# Designing a minibinder against a PaaI family thioesterase

The target is a PaaI family thioesterase from Pseudomonadota.

Target sequence: MGTVHGGFAATLLDSCLGCAVHSKLKAGQGYTTLELKVAYHRAMTKDTGPVRAEGVVINMGRRAAFAEGKLTDLNGRLYATATSTLLVFDR

Starting binder: SKNRYRATIEVFFSDGGARVKLYVNDDEPFLVVDLDKDDEITWWRPSDRVKDYDEPFHVRFVKGGKPLVLVLDPKTGKLELFDAEDYHQ

Predicted structure:
């Protein structure tokens, strides 16, 4: 048994936070991640069953979005949390 | 009605393959995708709500140590899978 690299959690959290911001964008807007901070609460292993990354938009300004998220298994066991700052721009 | 915008990604690994689900602002899946052990899409289904968006959705995850990205384009109705190294969007 071995631990899963922290990049796994960061990848999922970054993606779900991005999707949450995307769901709030207007036509012609794009976004890009400026900052992602991940706190690891519990090590994941290759035996950690299905995982769930949930992200929510905390605040959406004209040029920036702030989002937070968590990574759990399907029983709610917490593996990681994250916050992110994303740039919002007109195309 | 909801006070916040949210998205959820669930990943289920089985037999070297995976099922990936994306939820956007709803308890019903926005996208469900099945991958086999060779990272080929074997089955997938989008929500009817995908048509409400203009820009592609990107779902990034890791399978077998390899970072992957699913790209769902609402305009074309197509789903593609890339090695994340080969995709820069």
């Amino acid at each position: 048994m071995g631990t899963v690299h922290g990049g796994f959690a960061a990848t999922l959290l970054d993606s779900c936070l991005g999707c949450a911001v995307h769901s709030k964008l207007k036509a012609g807007q794009g976004y890009t991640t400026l900052e992602l901070k991940v706190a690891y609460h519990r090590a994941m292993t290759k035996d950690t069953g299905p995982v769930r990354a949930e992200g929510v938009v905390i605040n959406m300004g004209r040029r920036a979005a702030f989002a937070e998220g968590k990574l759990t298994d399907l029983n709610g066991r917490l593996y990681a949390t994250a916050t992110s700052t994303l740039l919002v721009f007109d195309r | 009605s909801k006070n916040r915008y949210r998205a959820t990604i669930e990943v289920f690994f089985s037999d070297g393959g995976a099922r990936v689900k994306l939820y956007v602002n709803d308890d019903e899946p926005f996208l469900v995708v099945d991958l086999d052990k060779d990272d080929e899409i074997t089955w997938w289904r989008p929500s009817d709500r995908v048509k409400d968006y203009d820009e592609p959705f990107h779902v990034r995850f890791v399978k077998g140590g390899k970072p992957l990205v699913l790209v769902l384009d609402p305009k074309t109705g197509k789903l593609e899978l890339f090695d994340a190294e080969d995709y820069h969007q």

All structures and effects on binding described here come from computer predictions, not from measurements.

Mutant 1. F13→I is predicted to leave binding about the same. In the binder's first strand, F13 rests against target F8, whereas isoleucine finds no lasting partner, and binder V11 also loses its packing on target V51. The aromatic contact appears dispensable, and the starting design is kept.

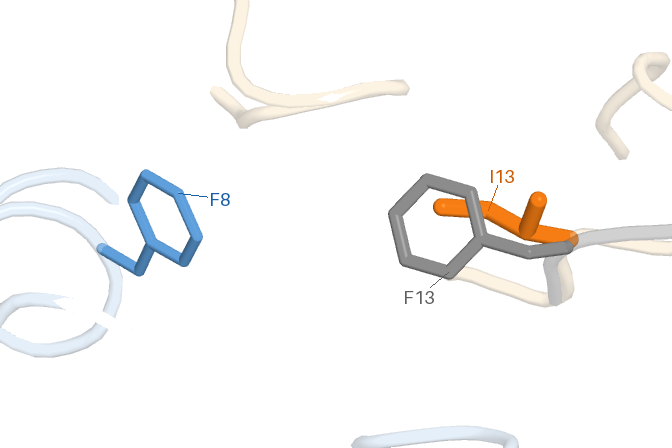
F13→I beside target F8, with the old side chain in gray, the new one in orange and target residues in blue. In every panel, a dashed line is a polar contact in that particular model; a bond that most other predictions lack is treated as absent in the text.

Mutant 2. With I9→V, also in the first strand, the binder is predicted to bind more weakly. Isoleucine touches target S15 and C16. Valine, one carbon shorter, keeps C16 and the backbone hydrogen bond to target A53 but no longer reaches S15. Binder V11 and R60 lose packing too, so the smaller side chain probably leaves the site underfilled.

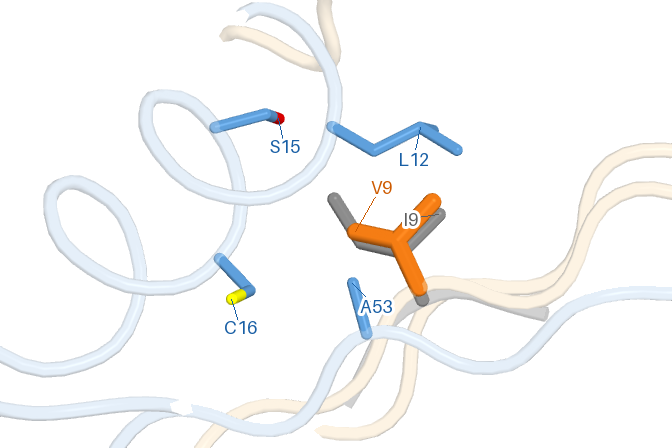
I9→V with target L12, S15, C16 and A53.

Mutant 3. E10→M is predicted to be tolerated. Methionine still lies against target R52 but cannot form glutamate's salt bridge, and binder T8 and F12 each shed a contact. That charge pair seems to add little, though removing it brings no gain, so E10 stays.

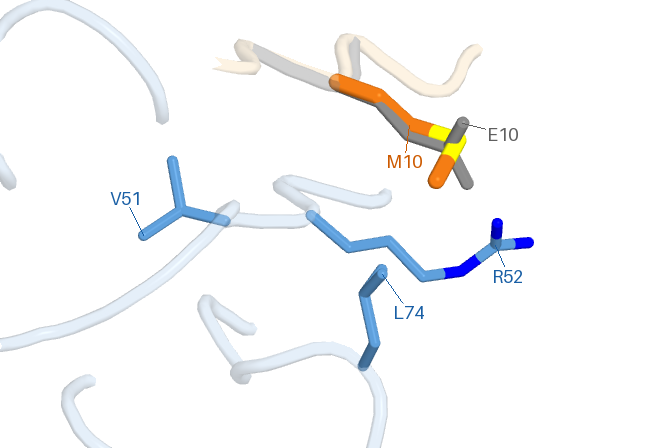
E10→M with target V51, R52 and L74.

Mutant 4. A7→L is predicted to be severely damaging. Alanine tucks its methyl group against C19 and A20 of a target helix while its backbone pairs with target G55. With leucine, the binder can no longer be placed reliably, which suggests there is too little room for a larger side chain.

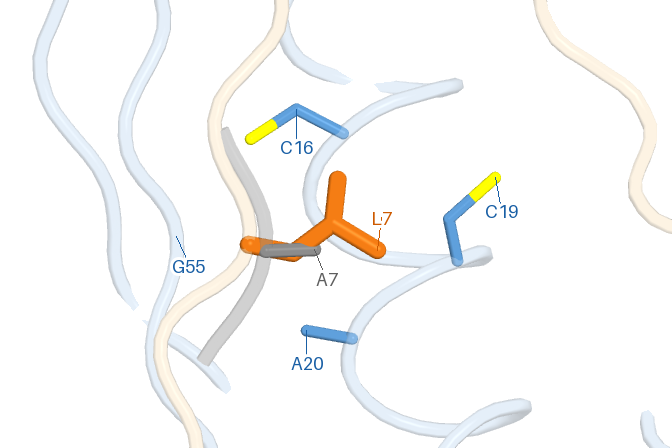
A7→L with target C16, C19, A20 and G55.

Mutant 5. The I9→R mutant is predicted to bind much more weakly. No dependable binding arrangement emerges, so there are no new contacts to inspect. A long, charged side chain is presumably a poor substitute for isoleucine in the snug space by target S15 and C16.

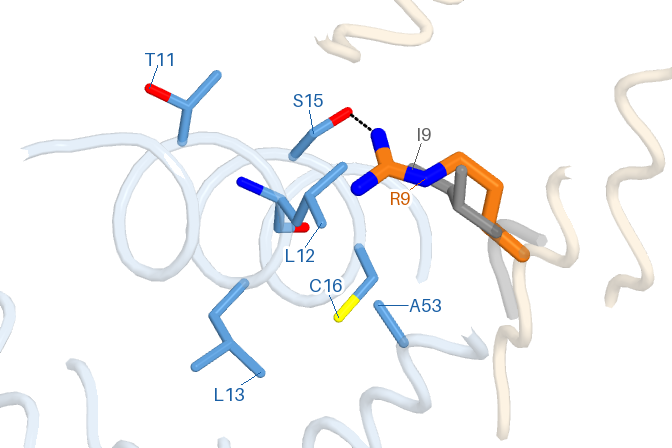
I9→R with target T11, L12, L13, S15, C16 and A53.

Mutant 6. Weaker binding is predicted for F12→L. This first-strand phenylalanine spans target P50 and L74, while leucine reaches only P50. A new contact between binder R6 and target E54 does not compensate. The broad ring likely covers this nonpolar patch better, and the starting design remains the best so far.

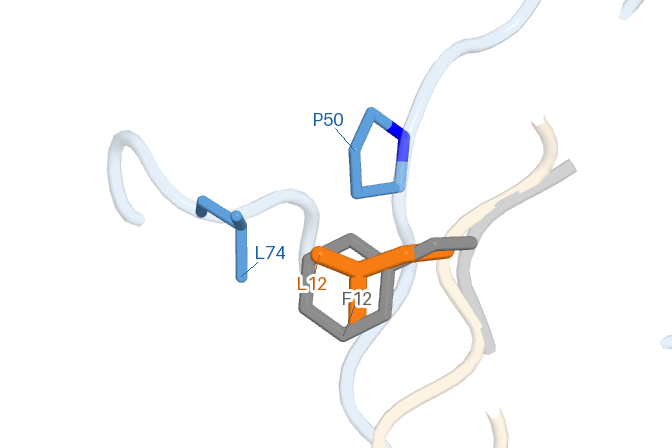
F12→L with target P50 and L74.

Mutant 7. E55→L, in a binder loop, is predicted to be advantageous. Glutamate forms a salt bridge with target R91. Leucine still touches R91 and keeps the backbone hydrogen bond to target H22, and it adds packing against the target's H22 and Y31. Meanwhile binder D54 takes over the salt bridge, and I9 gains a contact with target L12. The benefit may come from adding nonpolar contact while R91 still has a charged partner. This becomes the best design so far.

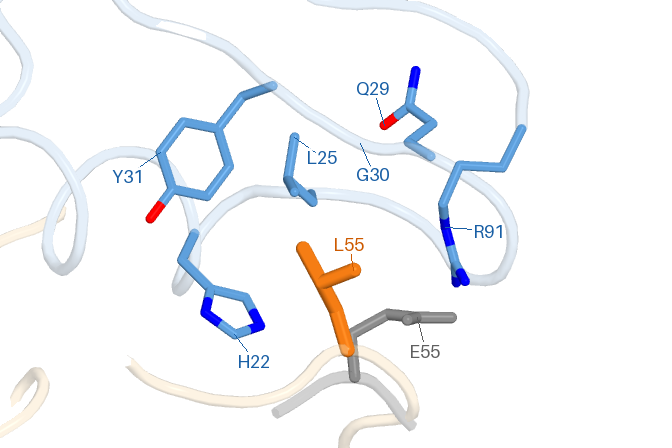
E55→L with target H22, L25, Q29, G30, Y31 and R91.

Mutant 8. Adding F57→W gives a design predicted to bind more tightly. In the binder's fifth strand, phenylalanine touches only target H22, but tryptophan's larger ring system extends across C19, H22 and S23. Wider coverage of this target helix plausibly explains the gain, even though binder I9 loses its contact with target L12. E55→L/F57→W is now the best design so far and the basis for what follows.

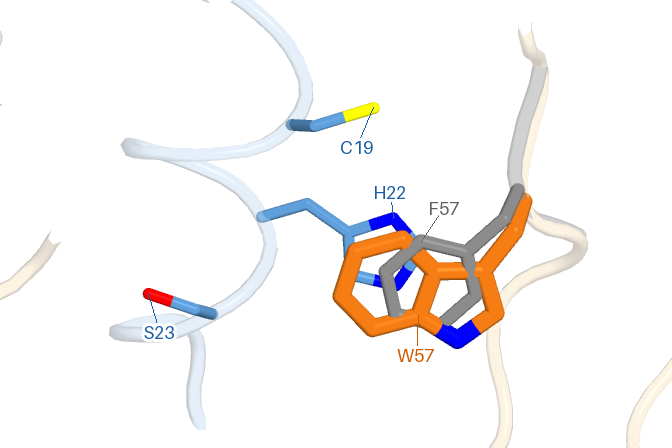
F57→W with target C19, H22 and S23.

Mutant 9. For N25→I, the prediction is much weaker binding. This binder loop asparagine hydrogen-bonds to target S23. Isoleucine's side chain cannot do so and makes no consistent target contact, and binder V11 loses its packing on target V51. The hydrogen bond probably matters, although such a large effect could also reflect a change in loop shape.

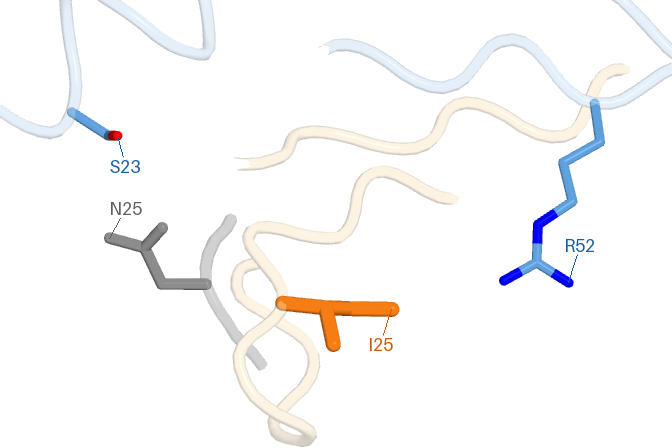
N25→I with target S23 and R52.

Mutant 10. I9→Y is predicted to be damaging. Tyrosine retains isoleucine's contacts, reaches target C19 and adds hydrogen bonds to target S15, including one to its backbone. Small contacts shift elsewhere along the strand. These extra interactions do not explain the decline, but together with valine and arginine, the result suggests a site closely matched to isoleucine's size and shape.

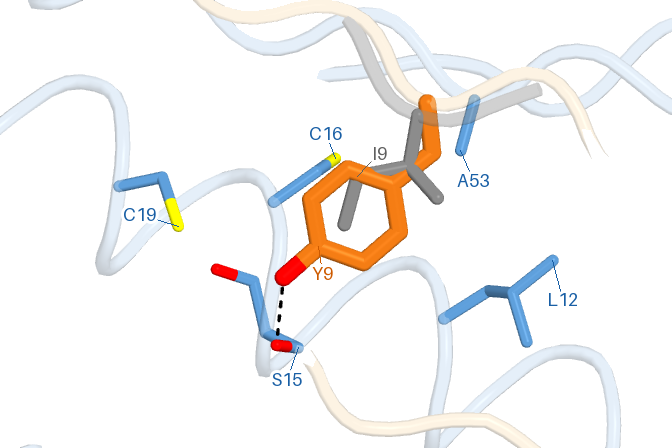
I9→Y with target L12, S15, C16, C19 and A53.

Mutant 11. Predicted binding hardly changes with T8→I. Both side chains branch next to the backbone, which suits a strand, and both lie against target R52 and E54. Binder R6 also picks up a contact with target E54. Threonine's hydroxyl appears unnecessary, but with nothing gained, T8 stays.

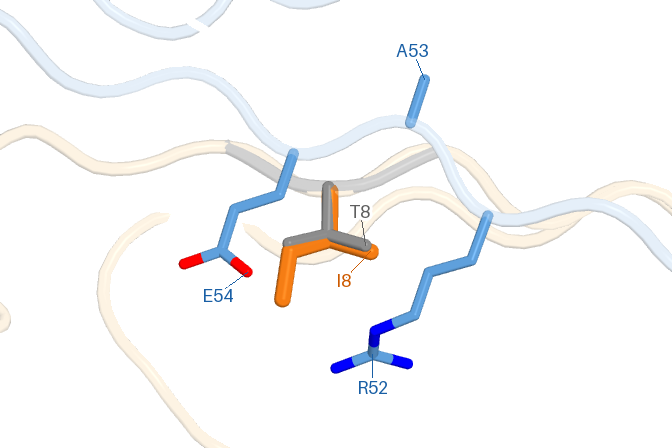
T8→I with target R52, A53 and E54.

Mutant 12. P56→I is predicted to weaken binding sharply. Proline only grazes target H22, yet with isoleucine the complex has no convincing modelled arrangement. Direct contact cannot account for this. Proline restricts the backbone, so it may hold the binder loop in the shape that positions L55 and W57.

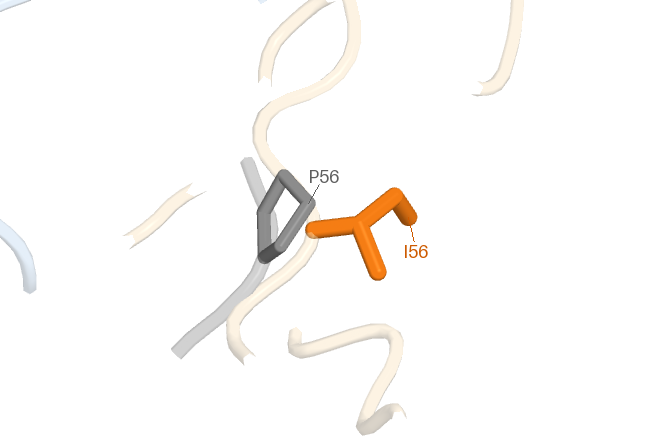
P56→I, with no target residue near enough to be drawn.

Mutant 13. The replacement D54→E is predicted to be neutral. Both acids pack against target A27, hydrogen-bond to the backbone of target G28 and form a salt bridge with target R91. Neighbouring binder L55 loses its contacts with target H22 and Y31 at no clear net cost, a reason not to give those contacts all the credit in mutant 7. D54 is retained.

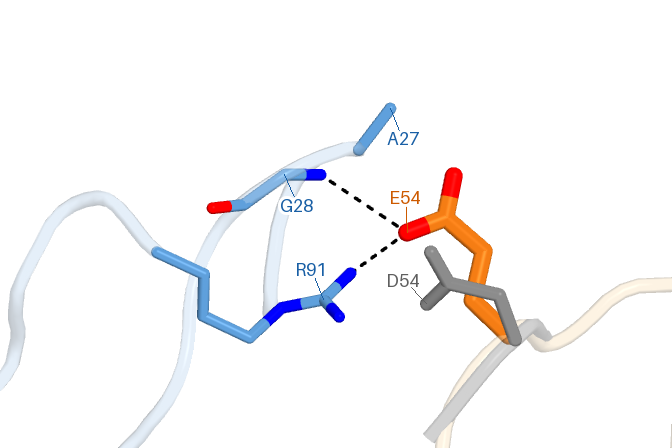
D54→E with target A27, G28 and R91.

Mutant 14. H58→T is predicted to bind about as tightly as the best design so far. In the fifth strand, H58 makes a backbone hydrogen bond to target S15, whereas threonine merely brushes the target's S15, C19 and Y31. That bond seems expendable, perhaps because binder R60 also bonds to S15. The replacement is not carried forward.

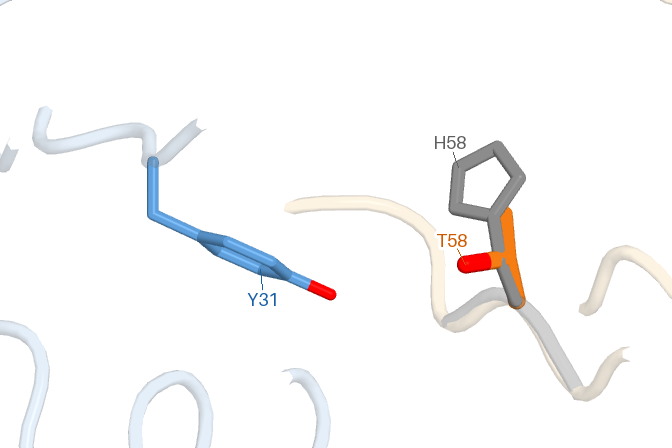
H58→T with target Y31.

Mutant 15. I9→R, this time on the E55→L/F57→W background, is again predicted to be very damaging. Arginine keeps the backbone bond to target A53 but trades S15 and C16 for target L12. Binder V11 loses both its packing and its backbone hydrogen bond with target V51, suggesting that accommodating arginine pries part of the strand away.

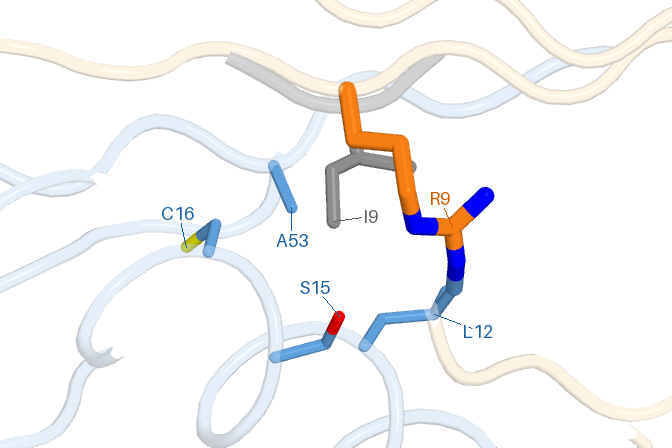
I9→R with target L12, S15, C16 and A53.

Mutant 16. F61→L is predicted to be tolerated, without improving binding. Either side chain at this fifth-strand position only skims target T11 and L12, and binder V11 gains a contact with L12. So marginal a contact probably leaves little for the replacement to change, and F61 stays.

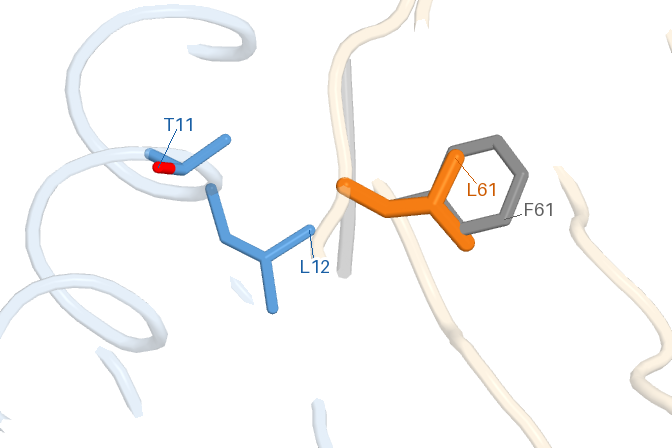
F61→L with target T11 and L12.

The best design overall is E55→L/F57→W. It has a confidently modelled interface and is predicted to bind much more tightly than the starting design.

Final binder: SKNRYRATIEVFFSDGGARVKLYVNDDEPFLVVDLDKDDEITWWRPSDRVKDYDLPWHVRFVKGGKPLVLVLDPKTGKLELFDAEDYHQ

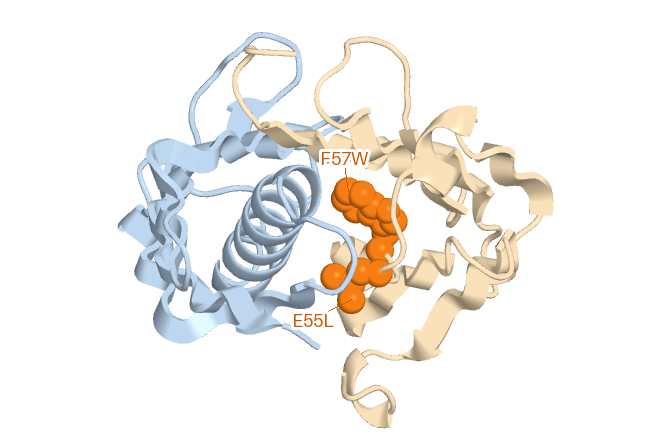
The final complex, with the target in pale blue, the binder in pale orange and the side chains that differ from the start as orange spheres.

For this target, the predictions favor a binder that pairs backbone to backbone with the target's V51–V57 strand, through binder Y5, A7, I9 and V11. Side chains here appear to need a close fit: a small alanine at binder position 7, isoleucine at 9 against target S15 and C16, and an aromatic ring at 12 across target P50 and L74.

Around target H22, they favor nonpolar leucine at binder position 55 and a broad tryptophan at 57, with an acid at 54 facing target R91. They also favor keeping proline at 56 and a hydrogen-bonding asparagine at 25 for target S23. Binder positions 8, 10, 13, 58 and 61 each accept the one replacement tried. The changes predicted to be worth avoiding are added bulk at 7, a smaller, aromatic or charged residue at 9, leucine at 12, and isoleucine in place of N25 or P56.